Engineer: The target is a response regulatory domain-containing protein from unclassified Gemmatimonadota.

Target sequence: MGKRVLLVTADLLFRSKLAAVVAAAGGEVTRDEATCDLAVLELPGPAADRVGELVRRRVPVLAFGSHVRPEALRAAREAGATAVPNSQVETRLRELLNG

Starting minibinder: SLYSPAQIALYLIKGAKEQGPKFFKELKQVDPEEFKKQIEKKIKLIKKYDPKKYAELVELAKQGKPEKAFEILANFRSDQ

Computed backbone of the complex, before any changes:
Amino acid sequence: MGKRVLLVTADLLFRSKLAAVVAAAGGEVTRDEATCDLAVLELPGPAADRVGELVRRRVPVLAFGSHVRPEALRAAREAGATAVPNSQVETRLRELLNG
Amino acid sequence: SLYSPAQIALYLIKGAKEQGPKFFKELKQVDPEEFKKQIEKKIKLIKKYDPKKYAELVELAKQGKPEKAFEILANFRSDQ
């Protein structure tokens, strides 16, 4: 059974790149937060408010953002997400999908 | 050549449409005008901060190789 991955980012081309990673791993991208098995969320942004609820429902959260704004990454980690710089998100997503 | 970032973005999008929907499968519900604007913005920033990469994008556009060019653009996430 492939994973259903919620992808939330305003960068359309980067989203397409991450969606290709999901598809290559046998998963599918969903817009449905209620049924996702994994959430991949851009920071900063409104998705940051959803980390706590996703973690409470035991949905793994991969958050990503600029390394020059570490407060957003730190806050997401404190809420229970795995938070990485932009350059690391693809590698970490592959790890989560294959592990 | 006298390619502007806007012209490069237009040419790459045209080339991708001609190569079929595989590259854009995951972008079906994307606003085409917003997509073009984001690509143009990335090209403008690359031209400003990485002239060697910009020259590569120009060459790829001239050669009709949008897939490689879009890979470069997708990897550009700098807030710098």

All structures and binding outcomes here come from computation rather than measurement.

How does a candidate with L27Q and L73Y in the binder fare?

Analyst: It is a large predicted loss. Loop residue Leu27 rests against the target's Leu12 and Ser16, while Leu73 in helix 4 grazes target Leu13. With both replaced, no reliable binding arrangement emerges, so neither can be singled out. The starting design remains the template, the design each candidate is built on and compared with.

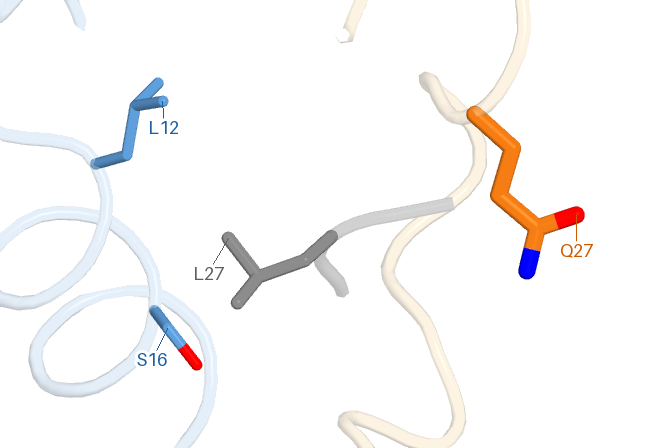
L27Q laid onto the earlier pose near target Leu12 and Ser16, with the old side chain gray, the new one orange and target residues blue. The close-ups each come from a single predicted structure, whose polar contacts are dashed; the text goes by what most predictions agree on, which may be fewer bonds.

Engineer: What about F70W, in helix 4?

Analyst: It scores level with the template. Tryptophan lies against target Leu13 as phenylalanine does, so the larger ring seems to fit without adding anything. Phe70 stays.

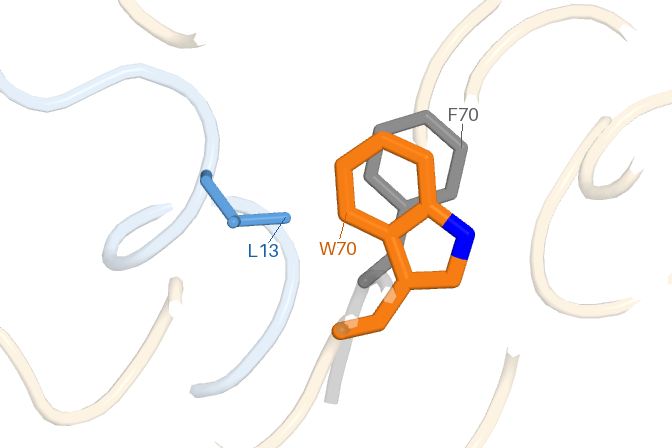
F70W beside target Leu13.

Engineer: And L73M alone?

Analyst: That underperforms in silico. Methionine only brushes target Leu13, like the leucine, and binder Glu34 loses its contact with target Leu12. A flexible chain may support the fold less well than branched leucine, though the contacts don't establish that.

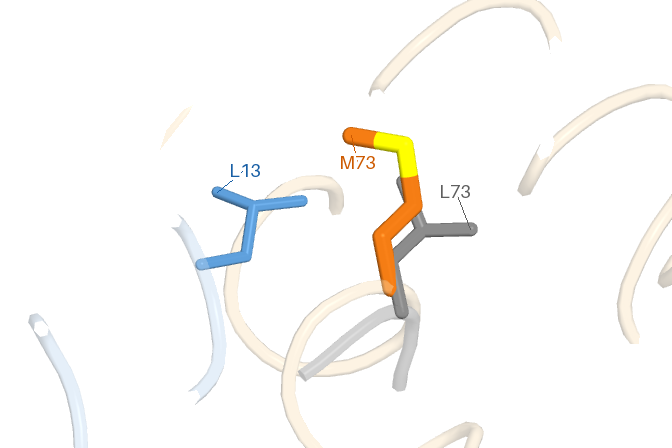
L73M near target Leu13.

Engineer: What happens with Q29D and I39A together?

Analyst: The pair is favored by the calculation and becomes the template. In the loop, Gln29's hydrogen bond to target Arg31 gives way to a faint touch from aspartate. In helix 2, Ile39 has no lasting target contact, yet the smaller alanine meets Leu13. Binder Leu73 also settles against Leu13, and Asn75 against target Lys17. Removing bulk may let the surfaces close up, but neither replacement is tested alone.

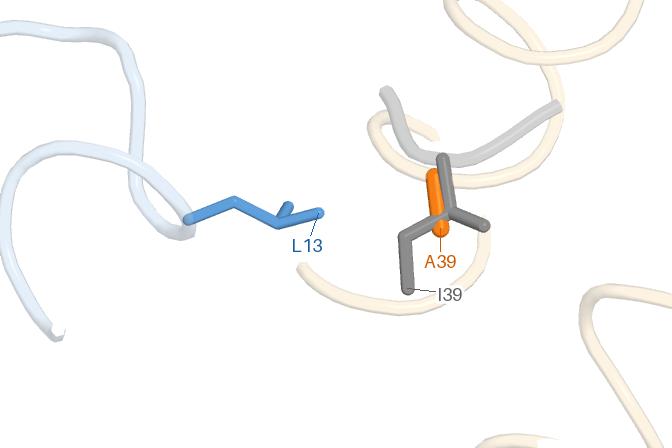
I39A with target Leu13.

Engineer: Next, E26P with A74E?

Analyst: This candidate scores below the template. Glu26 skims the target's Ser16, Ala19 and Ala20, whereas proline sits against Ser16. Glu74 keeps alanine's contacts with target Leu13 and Lys17, and binder Asp29 gains salt bridges to target Arg15 and Arg31. A stiffened loop or a charge beside hydrophobic Leu13 could outweigh those gains.

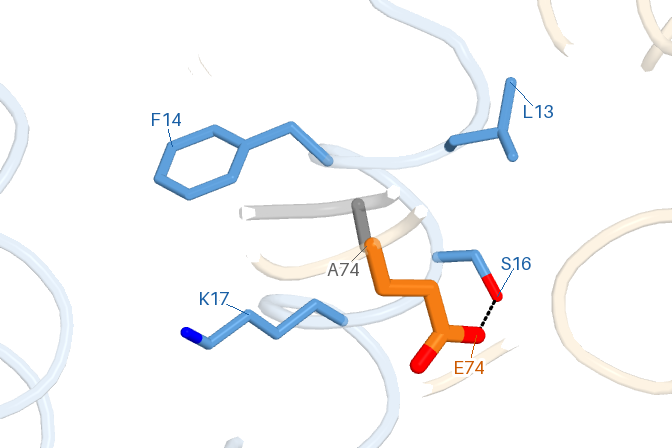
A74E among target Leu13, Phe14, Ser16 and Lys17.

Engineer: What does E71S do?

Analyst: The prediction is essentially unchanged, so the template stands. Serine gives up the glancing contact that Glu71, in helix 4, has with target Lys17, while binder Asp29 pairs with target Arg31. The glutamate appears dispensable.

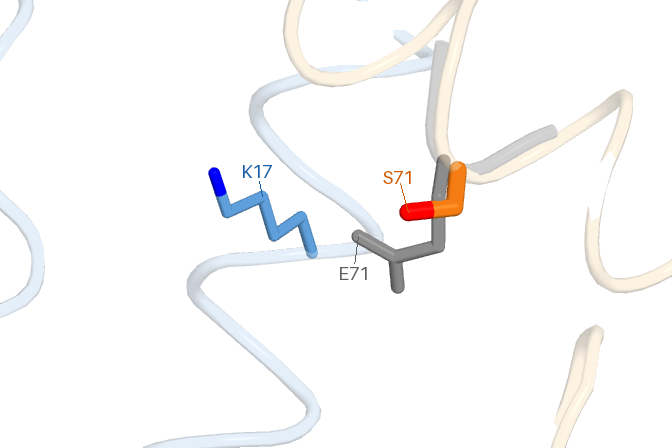
E71S near target Lys17.

Engineer: And E34Q, in helix 2?

Analyst: It is neutral in silico and isn't kept. Glu34 leans on target Leu12, and glutamine touches it more lightly. Leucine offers no partner for a charge, which may be why removing one matters little.

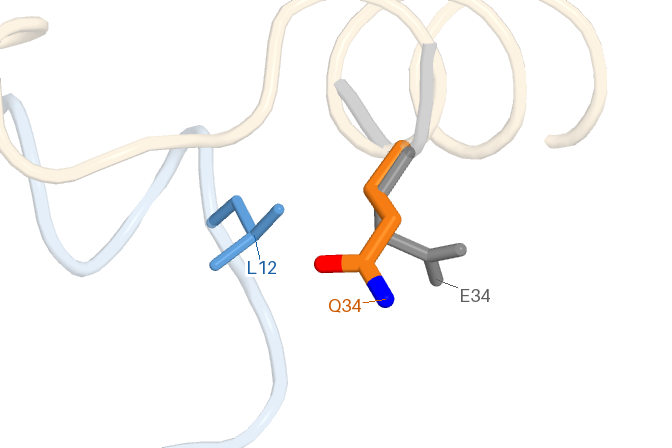
E34Q beside target Leu12.

Engineer: How about R77F, in the loop after helix 4?

Analyst: It ties with the template, which keeps Arg77. Arginine forms salt bridges with the target's Asp11 and Glu42 and lies against Asp11, Phe14 and Asn86. Phenylalanine retains only the contacts with Phe14 and Asn86, while binder Glu71 gains a salt bridge to target Lys17. Aromatic packing, perhaps helped by that bridge, may make up for the lost charge pairs.

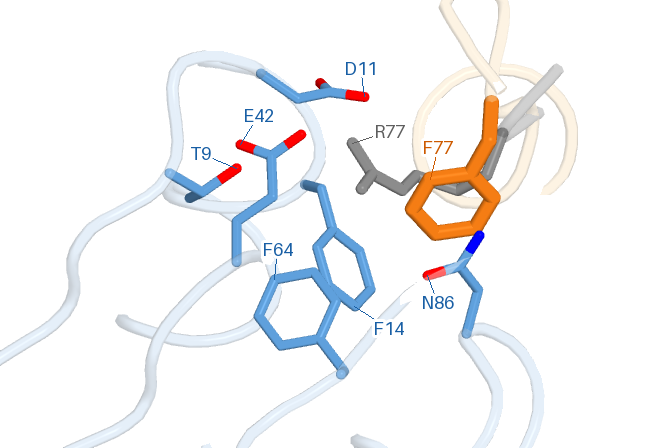
R77F amid target Thr9, Asp11, Phe14, Glu42, Phe64 and Asn86.

Engineer: What of E26S with E34D?

Analyst: The calculation shows no real preference, and neither is adopted. Ser26 turns glutamate's loose touch into packing and a backbone hydrogen bond with target Ser16. However, the shorter Asp34 hardly reaches target Leu12, and binder Asn75 stops packing against target Lys17. These shifts may cancel.

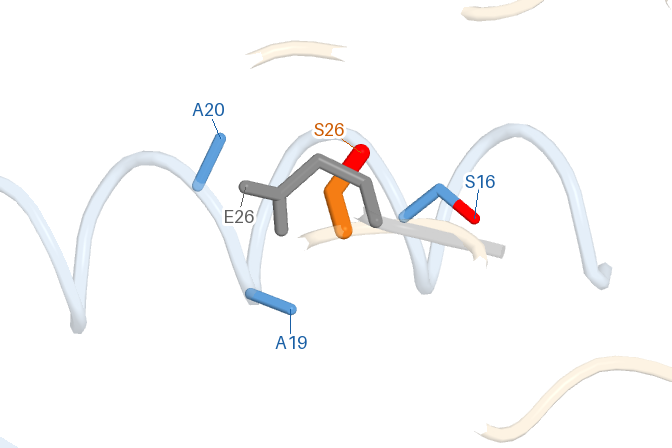
E26S with target Ser16, Ala19 and Ala20.

Engineer: And E34D with A39Y?

Analyst: That is heavily disfavored by the calculation. In the template, Glu34 meets target Leu12 and Ala39 meets target Leu13, but this candidate has no dependable modelled complex. Since Asp34 is tolerated alongside Ser26, I suspect the tyrosine, whose ring may not fit where alanine approaches Leu13.

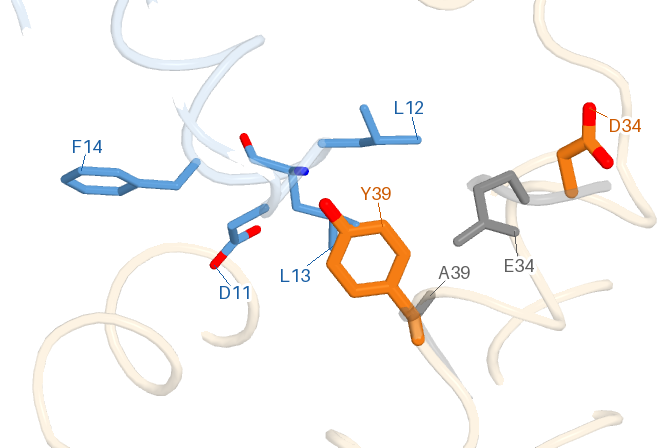
A39Y and E34D laid onto the earlier pose near target Asp11, Leu12, Leu13 and Phe14.

Engineer: What do V30F and N75D give?

Analyst: Neither a predicted gain nor a loss, so the template holds. In the loop, Phe30 covers target Leu12 as valine does. In helix 4, Asp75 trades asparagine's hydrogen bond and packing with target Lys17 for a salt bridge, and binder Glu71 pairs with that lysine too. But Asp75 also sits near target Glu90, and repulsion may offset the attraction.

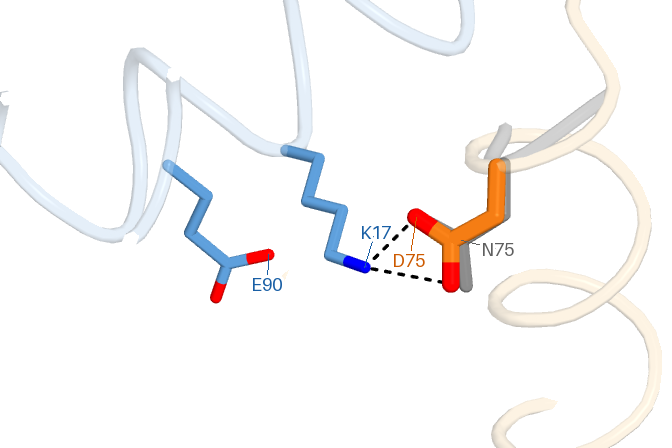
N75D with target Lys17 and Glu90.

Engineer: What about F70M?

Analyst: It performs on a par with the template in silico and isn't kept. Methionine has less contact with target Leu13 than the ring does, while binder Phe23 picks up target Ser16. Together with the tryptophan result, this suggests that position 70 accepts various large hydrophobic side chains.

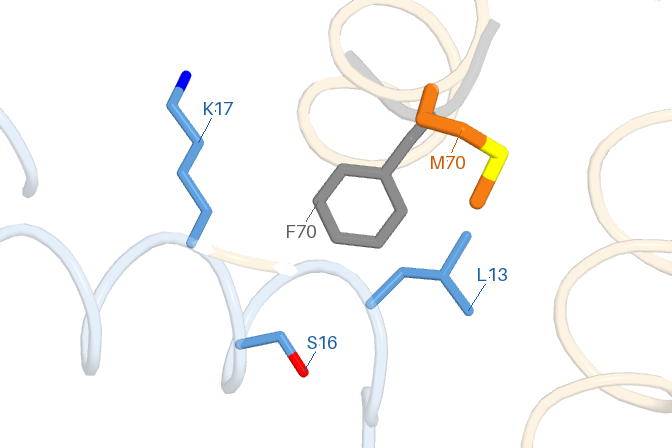
F70M near target Leu13, Ser16 and Lys17.

Engineer: And Q38S, in helix 2?

Analyst: It scores far below the template. Like glutamine, serine hydrogen-bonds to the backbone of target Ala10 and Leu12 and packs against Leu12. Yet binder Val30 and Glu34 come off Leu12, and Lys42 comes off target Leu13. New contacts from binder Asp29 to target Arg15 and from Lys42 to target Asp11 don't compensate. The shorter side chain may make the same bonds only by shifting the binder out of its hydrophobic fit.

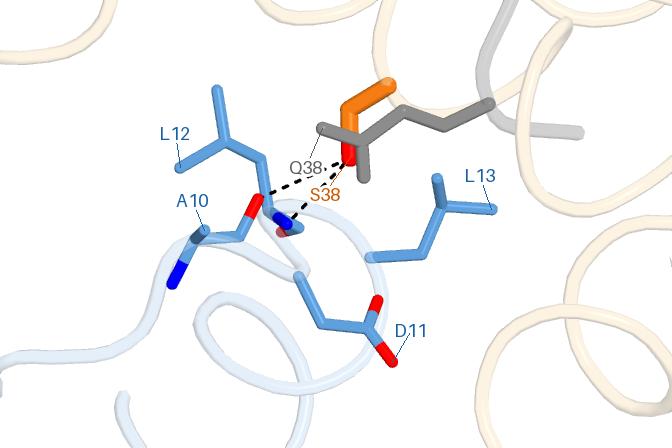
Q38S with target Ala10, Asp11, Leu12 and Leu13.

Engineer: How does L27E do?

Analyst: It outperforms the template in silico and takes its place. Leu27 by now only grazes target Ser16, whereas glutamate lies along target Arg15 and forms a salt bridge with it. Binder Phe24 comes onto Ser16, and Lys25 gains a backbone-to-backbone hydrogen bond with Ser16 and contact with target Ala19, although Asn75 loses its packing on Lys17. The charge pair plausibly anchors the loop along the target's helix.

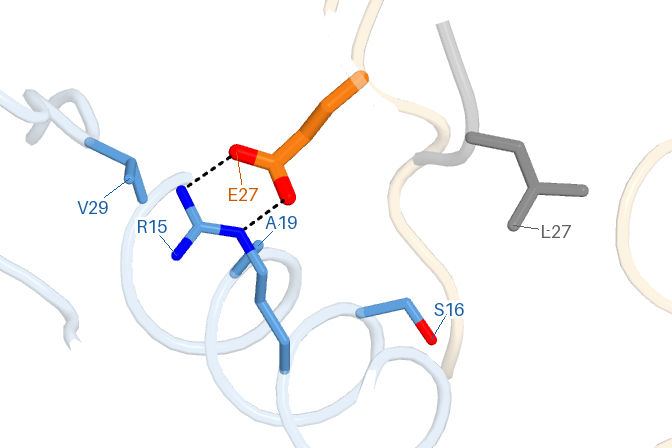
L27E with target Arg15, Ser16, Ala19 and Val29.

Engineer: What about L2N, near the binder's N-terminus?

Analyst: The predicted result is about the same, and Leu2 stays. Neither residue has a persistent target contact. A salt bridge appears between binder Asp79 and target Arg69, with no evident benefit.

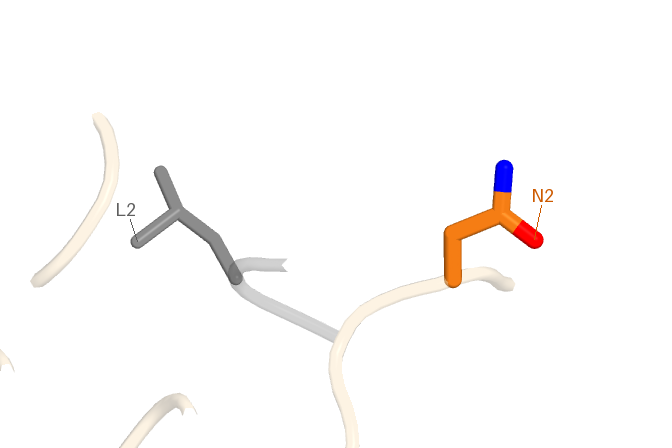
L2N, with the old binder laid onto the new pose and no target residue close enough to draw.

Engineer: And P5E with D79N?

Analyst: They bring a predicted loss. Position 5, in helix 1, stays off the target either way. In the tail, Asn79 makes a backbone hydrogen bond to target Ser66, which aspartate merely brushes. Binder Phe23 and Asn75 gain packing, but Lys25 loses its bond to target Ser16 and its contacts with Ala19 and Ala20. That release may be the cost, though it is unclear which replacement causes it.

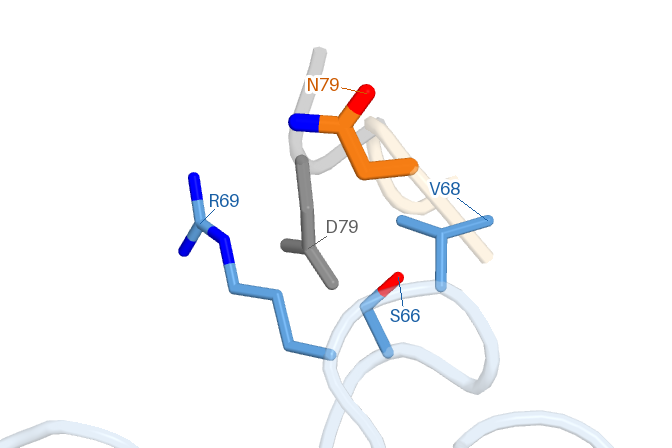
D79N near target Ser66, Val68 and Arg69, with the old binder laid onto the new pose.

Engineer: What does F24H do in the loop?

Analyst: It is disfavored by the calculation. Phe24 rests on target Ser16, but histidine holds no stable contact. Binder Lys25 again lets go of Ser16, Ala19 and Ala20, while Arg77 adds packing on target Asp11. The more hydrophobic ring probably helps seat the loop.

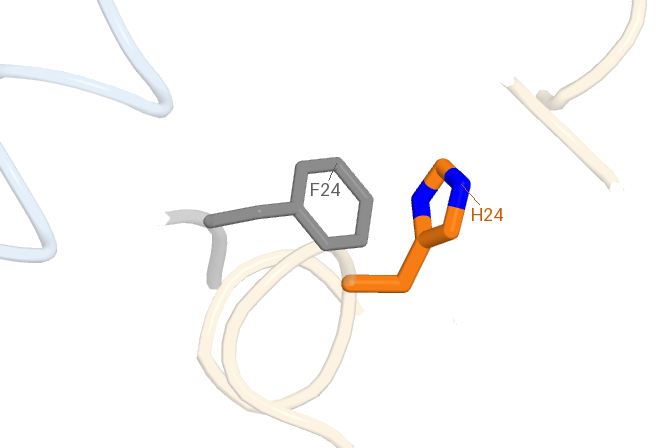
F24H, with the old binder laid onto the new pose and no target residue close enough to draw.

Engineer: Which design comes out best overall?

Analyst: The one carrying L27E, Q29D and I39A. It scores far above the start, with a confidently predicted interface.

Final sequence: SLYSPAQIALYLIKGAKEQGPKFFKEEKDVDPEEFKKQAEKKIKLIKKYDPKKYAELVELAKQGKPEKAFEILANFRSDQ

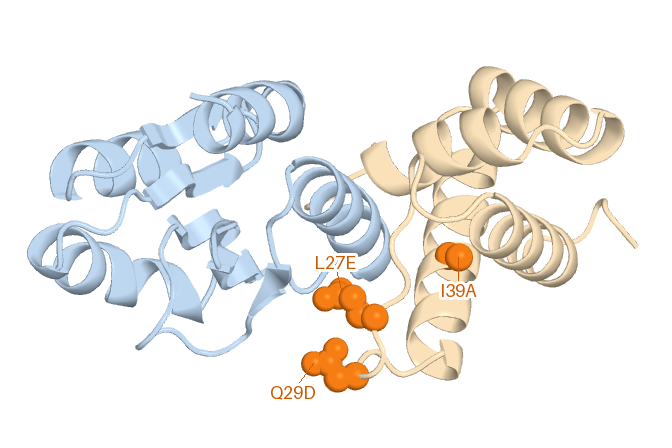
The final complex, with the target pale blue, the binder pale orange and side chains that differ from the start as orange spheres.

Engineer: So what does this target want from a binder?

Analyst: The predictions favor close, mostly hydrophobic cover for its Leu12 and Leu13. Binder Val30, Glu34 and Phe35 meet Leu12, while Phe35, Ala39, Phe70, Leu73 and Ala74 surround Leu13. Position 39 seems best kept small, 73 prefers leucine to methionine, and 38 favors glutamine's reach to the target backbone.

Around that patch, they favor complementary charges: binder Glu27 and Asp29 facing target Arg15 and Arg31, and Lys42 facing Asp11. Binder Arg77 pairs with Asp11 and Glu42, although phenylalanine does about as well there. Phe24 and the Lys25 backbone appear to hold the loop against target Ser16.

The predictions argue against shortening Gln38, replacing Phe24 with histidine and, less certainly, putting bulk at 39. Extra salt bridges alone don't ensure a predicted gain, especially when packing on the two leucines is lost.